# Substitutions in a minibinder against a DUF3598 domain-containing protein

The starting design is a helical minibinder of 83 residues that sits across strands and loops of its target, a DUF3598 domain-containing protein from Eubacteriales. All structures and binding effects described here are predicted by computer, and none is measured in a laboratory.

Target sequence: MEHTYLFKPGCWRAEGFYHIGAERTAPMTGKVTLVRDEAHWTLTGFLDAAFENEPLHAENTYTISATANPMELAWTAENPTLGKLEGAFVVLPSIITSSYTAPDGVHSGSEMLMQISETEYKMQGVLNEHGDPVCWWEGRLTYEPTC

Starting design: MLSAEEVIEITRRMLADQRISSTKIVKFLRKNVKGFSDEDLEEIRKALEGNERFQRVVQIHGTGQPLTEERFSKFLRRLRDER

Predicted starting complex, target first:
């Protein structure tokens, strides 16, 4: 089964949970839109975590490009908290992983997406500080034909 | 119980030490702002709002968005008011 996330233009709905430390957990929703044509390969999205009194909202746009390695895609992003990020997606059978180290030398992140079907992935991600998790999220991505 | 001035001073020292995690800084604040008035929290906000590291701490442990006066104030009130 070939991968669809990152490759098939369209939208994905994210649903799951967002965790800050051991004490705070909230329902998470989000949306990502893939644009891919001869000139553009971008993934743009947001997530909302419904923390009481202080909802969390994050937005990112990833610019994706092919590399000489067919199992690897390079990406860049602007992160309002962490600055300019550069990383790679590693595309394996059934799994896509991503990782980066932030320019501050303190924060690093990773995410894993496991393909369930052509329209569904399970995902988990973590933000680390000095190699220790500070927040993490889990959920699923579901393809939505209508953005 | 620490005064607002003491909380500010200790937080500044923790912020200056990059080996101290943001989680530890937030835990310190949560423990030590219980019972503070809104005026005490405003004093803390004014003292720390310009610190770039603290801005990232509030973003990561708060809304994920650029810091504003309102977001900073809400963050401190949450630490005071949550269990």
């Amino acid at each position: 089964m070939e991968h669809t996330y990152l490759f098939k233009p369209g939208c994905w709905r994210a649903e799951g949970f967002y965790h800050i430390g051991a004490e705070r957990t909230a329902p998470m929703t989000g949306k990502v839109t893939l644009v891919r044509d001869e000139a553009h390969w971008t993934l743009t999205g947001f997530l909302d975590a419904a923390f009481e009194n202080e909802p969390l909202h994050a937005e990112n746009t990833y610019t994706i490009s092919a590399t000489a390695n067919p199992m690897e895609l390079a990406w860049t992003a602007e992160n309002p908290t962490l600055g300019k990020l550069e990383g790679a997606f590693v595309v394996l059978p059934s799994i896509i992983t991503s990782s980066y180290t932030a320019p501050d030398g303190v924060h690093s992140g990773s995410e894993m997406l496991m393909q369930i079907s052509e329209t569904e992935y399970k995902m988990q991600g973590v933000l680390n500080e000095h190699g220790d998790p500070v927040c993490w999220w889990e959920g699923r991505l579901t393809y939505e034909p209508t953005c | 119980m620490l005064s607002a001035e003491e909380v500010i001073e200790i937080t500044r020292r923790m912020l200056a030490d990059q080996r101290i995690s943001s989680t530890k800084i937030v835990k310190f604040l949560r423990k030590n702002v219980k019972g503070f008035s809104d005026e005490d929290l405003e004093e803390i906000r004014k003292a720390l709002e310009g610190n770039e590291r603290f801005q990232r701490v509030v973003q990561i442990h708060g809304t994920g968005q650029p810091l504003t006066e309102e977001r900073f104030s809400k963050f401190l009130r949450r630490l005071r008011d949550e269990r």

Binder helix 4 rests Q59 against target T81 and sets I60 among target T81, H107, L127 and V134, while H61 makes a backbone hydrogen bond to target R24. In the following loop, T63 contacts target E54 and bonds backbone to backbone with target H57, against which binder Q65 lies. Binder R78, in helix 5, forms a salt bridge with target E54. Binder Q18 and S22 hydrogen-bond to target H130 and E129, respectively.

Each variant is built on the running best, initially the starting design. Residues belong to the binder unless marked as the target's.

## I60V

Once I60V is introduced, the predicted interaction with the target weakens sharply. Isoleucine reaches target T81, H107, L127 and V134, whereas the valine variant cannot be placed reliably. Valine is only one methylene smaller, which suggests that this partly hydrophobic patch needs to be filled closely. I60 stays.

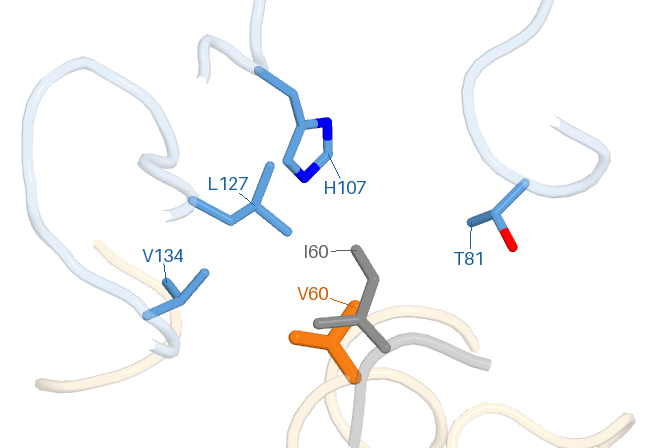
I60V beside target T81, H107, L127 and V134, with the old side chain in gray, the new one in orange and target residues in blue. Only one of the repeated predictions is pictured each time, with dashes for its possible hydrogen bonds; the discussion ignores those that don't recur across predictions.

## T23K/R78S

With T23K/R78S in place, the target is predicted to be engaged far worse than by the running best. T23, in helix 2, only grazes target E129 and V134, while R78 lies against target R24 and E54. The variant has no dependable binding position and is dropped. Serine cannot keep the salt bridge to target E54, a plausible cause, although the lysine may also contribute.

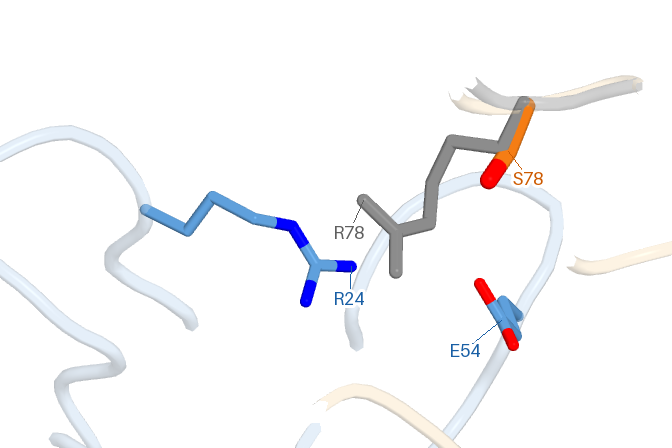
R78S with target R24 and E54, the variant superimposed on the earlier design's pose.

## R71I

The R71I variant looks, in the prediction, like neither a better nor a worse binder than the running best. Neither residue makes a lasting target contact from this helix 5 position, which fits the indifference to losing a charge. R71 is retained.

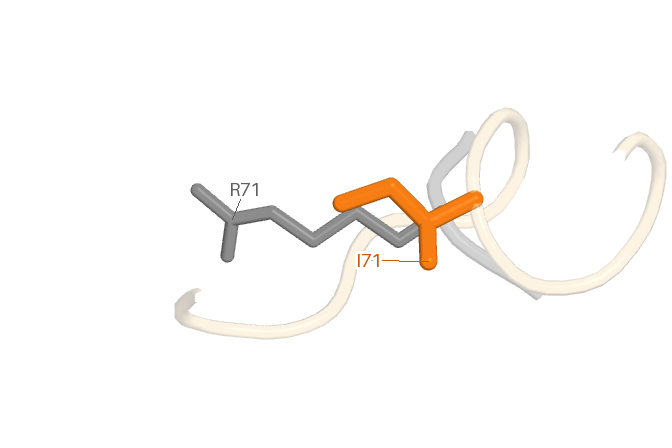
R71I, with no target residue near enough to be drawn.

## R56W

For mutant R56W, computed target binding is greatly diminished. R56, in helix 4, only brushes target T81 and D104, yet with tryptophan no convincing complex emerges. A bulky, rigid ring may fit poorly here, or the positive charge near target D104 may matter. The substitution is set aside.

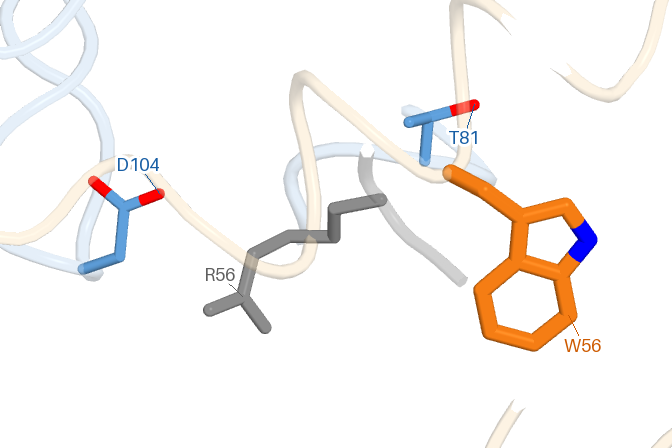
R56W with target T81 and D104.

## G35D

Once G35D is introduced, the modelled interaction strengthens. This loop position has no persistent target contact as either glycine or aspartate, so the contacts do not explain the gain. G35D is carried forward in the new running best.

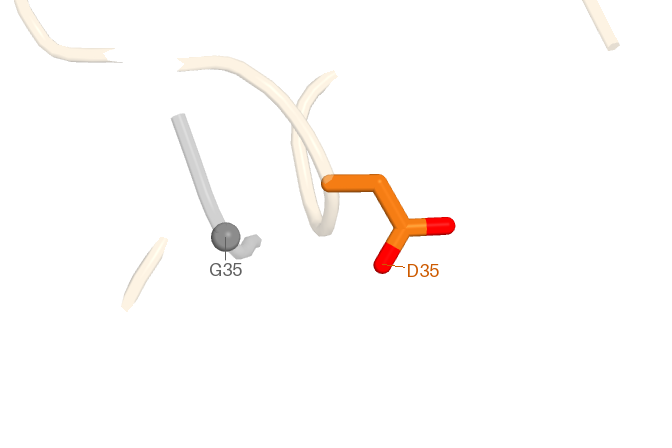
G35D, with no target residue close enough to appear.

## Q18H/S21Q

With Q18H/S21Q in place, predicted engagement is worse than for the running best. Both positions lie in a loop. H18 keeps the backbone hydrogen bond to target H130, and where S21 skims target E129, Q21 hydrogen-bonds to the backbone of target D132 and P133. R56 also gains a salt bridge with target D104, and Q65 a hydrogen bond to the backbone of target H57. These added polar contacts leave the decline unexplained, and the pair is not kept.

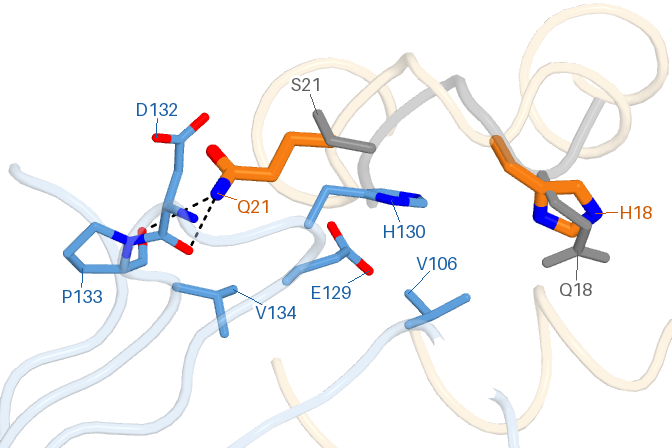
Q18H/S21Q with target V106, E129, H130, D132, P133 and V134.

## Q18P/T63Q

The Q18P/T63Q variant is predicted to be a far worse binder than the running best. Q18 and T63 both hydrogen-bond through their backbones, to target H130 and H57 respectively, and the variant's placement is uncertain. Proline restricts the backbone and lacks an amide hydrogen, while glutamine replaces a compact, branched side chain near target E54. Either could disturb its loop, and neither is adopted.

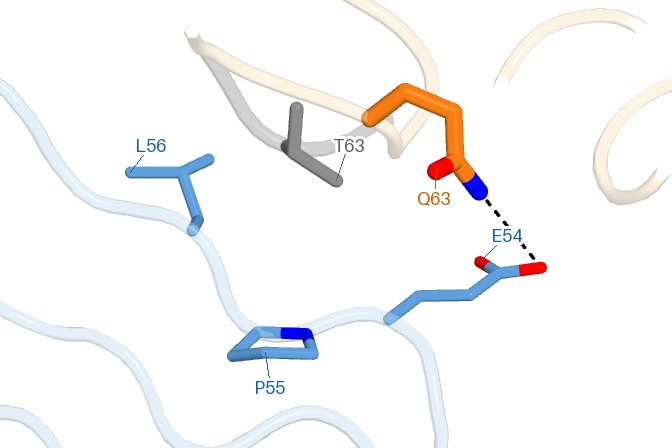
T63Q with target E54, P55 and L56.

## R30Q/Q59K

For mutant R30Q/Q59K, predicted target binding is enhanced. In helix 2, Q30 gives up the marginal contact of R30 with target E23. In helix 4, K59 still leans on target T81 but lacks the hydrogen bond that Q59 makes to it. Elsewhere, Q65 gains a hydrogen bond to the backbone of target P55, and I60 loses contact with target L127. Lysine may suit this generally acidic site, but the gain cannot be assigned to either substitution. Both join G35D in the running best.

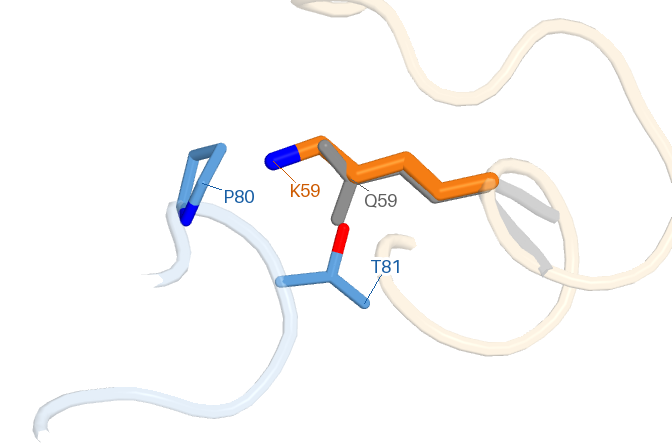
Q59K with target P80 and T81.

## R56E/I60D

Once R56E/I60D is introduced, the computed interaction weakens severely. In the running best, both positions touch target T81, and I60 also meets target H107 and V134. The variant finds no reliable docking position and is discarded. Burying aspartate in place of isoleucine is probably costly, and glutamate may be repelled by target D104, though the effects are not separated.

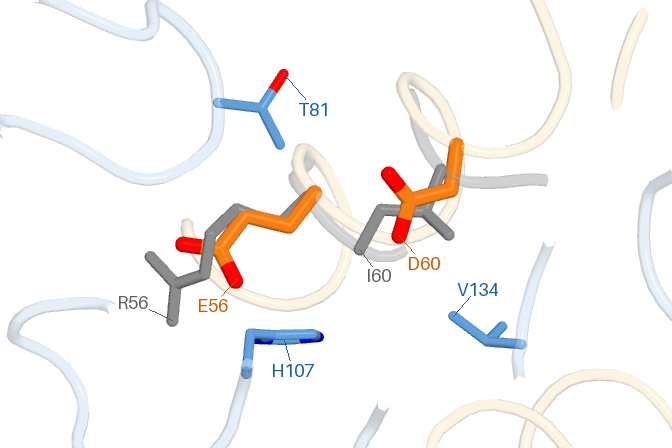
R56E/I60D with target T81, H107 and V134, the variant overlaid on the earlier design's pose.

## F75H

With F75H in place, the target is expected to be engaged far worse than by the running best. F75, in helix 5, scarcely reaches target E54, whereas histidine contacts it and forms a hydrogen bond. However, T63 and Q65 both lose their contacts with target P55. Phenylalanine may support the binder's own packing and so help position that loop. F75 stays.

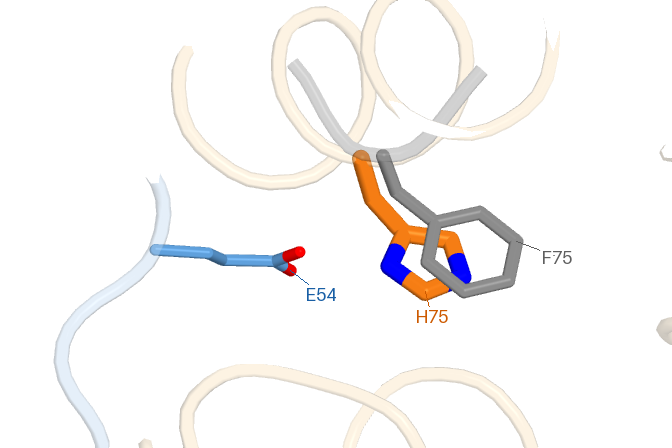
F75H with target E54.

## S21E

The S21E variant is modelled as a much worse binder than the running best. The small, neutral serine lightly touches target E129, while glutamate brings a negative charge close to target D132, making repulsion a likely cost. T63 also loses contact with target P55, and a new salt bridge between R83 and target E23 does not compensate. S21 is retained.

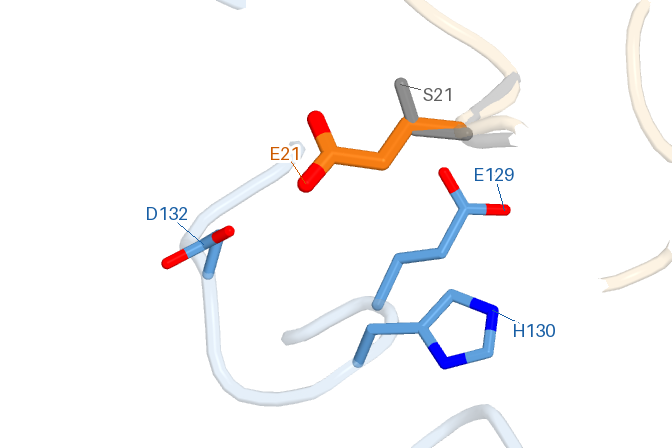
S21E with target E129, H130 and D132.

## K59Y/Q65N

For mutant K59Y/Q65N, predicted binding is strongly diminished. Y59 keeps the contact with target T81, adds target L82 and hydrogen-bonds to target N79. N65 trades the bond to target P55 for bonds to the backbone of target H57 and E59, and lies against target A58 and P80.

R56 gains target L82 and a salt bridge with target D104, and F75 settles against target E54, but I60 parts from target T81 and T63 from target P55. The new contacts may come at the expense of a better original fit. The running best is unchanged.

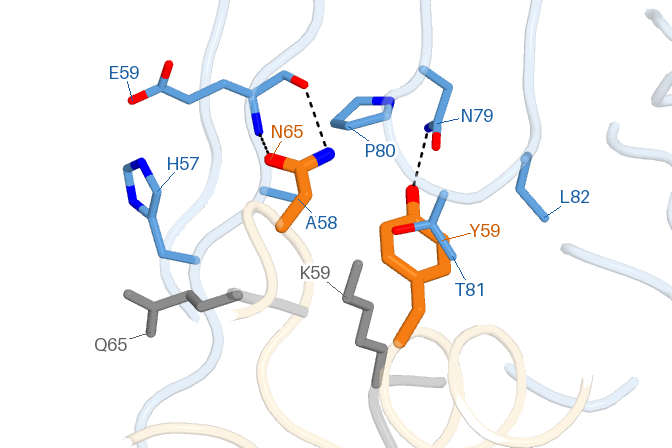
K59Y/Q65N with target H57, A58, E59, N79, P80, T81 and L82.

## R78D

Once R78D is introduced, the predicted interaction weakens drastically. Arginine pairs with target E54 despite the like charge of target R24 nearby, while the aspartate variant yields no trustworthy complex. Together with T23K/R78S, this suggests that the position needs a long, positive side chain to reach target E54. R78 stays.

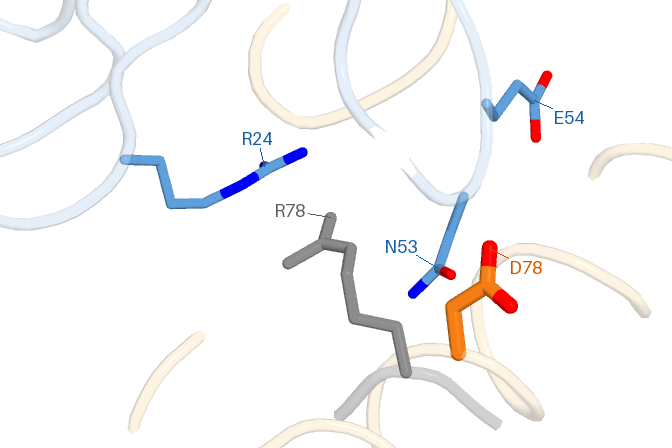
R78D with target R24, N53 and E54.

## Q65L/K74R

With Q65L/K74R in place, modelled engagement is far worse than for the running best. Q65 lies against target H57 and bonds to the backbone of target P55, while K74, in helix 5, only skirts target N53 and E54. The variant's position on the target is unresolved. Leucine cannot supply the side-chain hydrogen bond, a possible cause, but K74R is not tested alone. Both are dropped.

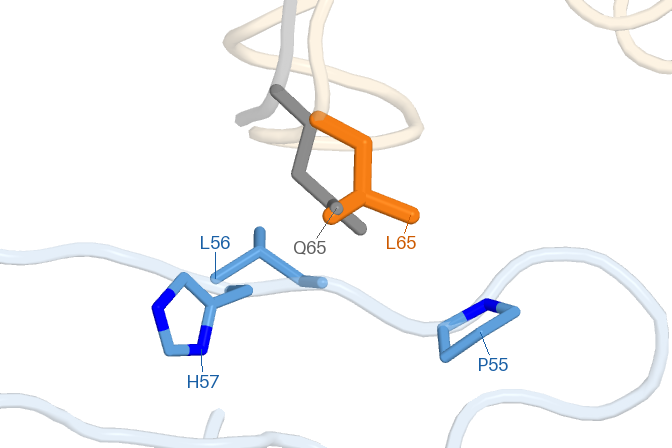
Q65L with target P55, L56 and H57.

## Q65R

The Q65R variant looks, by computation, like a far worse binder than the running best. Arginine still rests on target H57 but lacks the hydrogen bond to target P55. I60 regains target L127, yet T63 loses target P55 and R78 no longer fits closely against target E54. As in the other variants at position 65, glutamine's combination of length and a neutral amide seems hard to replace. Q65 is kept.

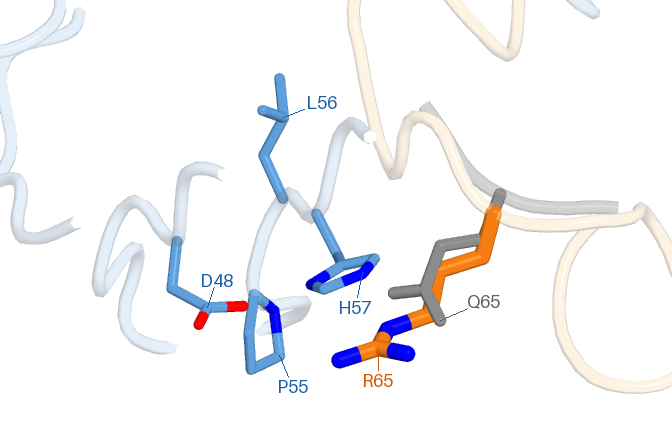
Q65R with target D48, P55, L56 and H57.

## T63M/Q65H

For mutant T63M/Q65H, expected binding is greatly diminished. T63 and Q65 together hold the loop against target E54, P55 and H57, and with both replaced no credible binding mode appears. A longer side chain at 63 or a ring at 65 could upset the backbone pairing with target H57. Neither is carried forward.

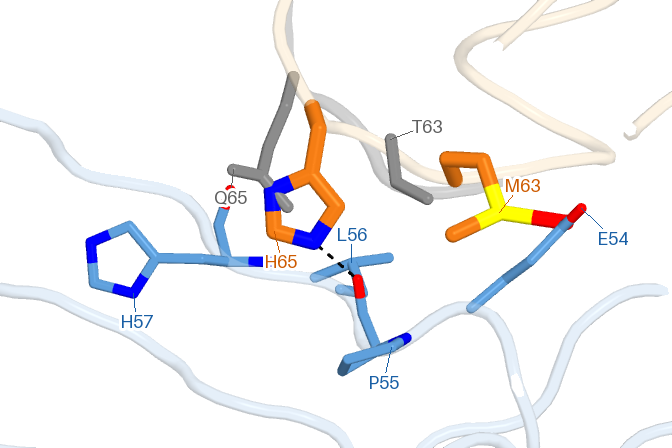
T63M/Q65H with target E54, P55, L56 and H57.

## G64M

Once G64M is introduced, the predicted interaction strengthens. Glycine, in the loop between T63 and Q65, makes only glancing contact with target L56 and H57. Methionine lays a flexible, nonpolar side chain against target L56, and this hydrophobic contact probably outweighs the loss of contact between binder R56 and target T81. G64M enters the running best.

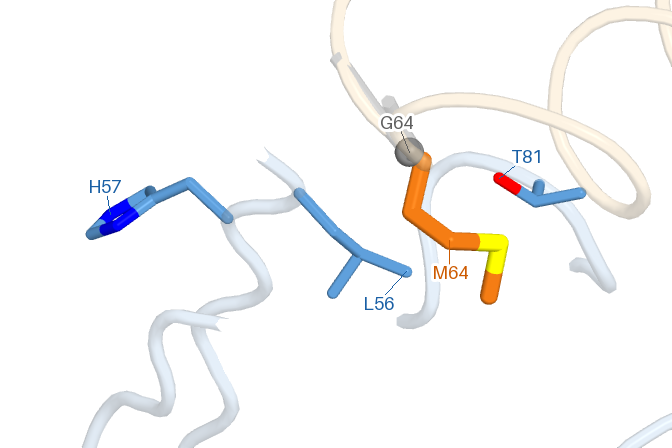
G64M with target L56, H57 and T81.

## R30Q/G35D/Q59K/G64M

The best design overall carries R30Q/G35D/Q59K/G64M. It is predicted to bind far better than the starting design, and its interface is modelled with confidence. In this complex I60 contacts target T81, H107, L127 and V134, H61 also touches target V134, and E82 forms a salt bridge with target R24.

Final design: MLSAEEVIEITRRMLADQRISSTKIVKFLQKNVKDFSDEDLEEIRKALEGNERFQRVVKIHGTMQPLTEERFSKFLRRLRDER

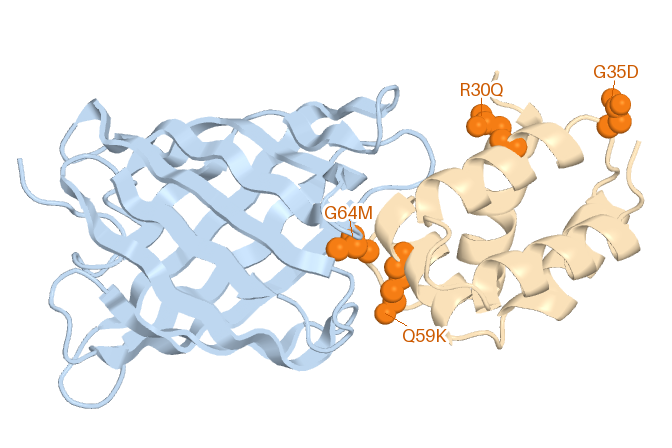
The whole final complex, with the target in pale blue, the binder in pale orange and side chains that differ from the start as orange spheres.

Against this target, the predictions favor an interface carried by I60, the loop from 63 to 65, and R78, supported by hydrogen bonds from Q18, S22 and H61. Position 60 prefers a hydrophobic side chain with the full reach of isoleucine, and position 78 a long, positive one for target E54. The loop does best with threonine at 63 (replaced only in paired substitutions), nonpolar methionine at 64 against target L56, and glutamine at 65 bonding to the backbone of target P55. D35 and the Q30/K59 pair are also favored, for reasons the contacts do not settle.

The predictions disfavor shrinking I60, putting an acid at 21 or 78 beside the target's own acidic residues, and replacing Q65. They also disfavor tryptophan at 56 and histidine at 75, although the original residues have little contact with the target. Extra hydrogen bonds and salt bridges do not by themselves improve predicted binding, particularly when the loop loses its hold on target P55.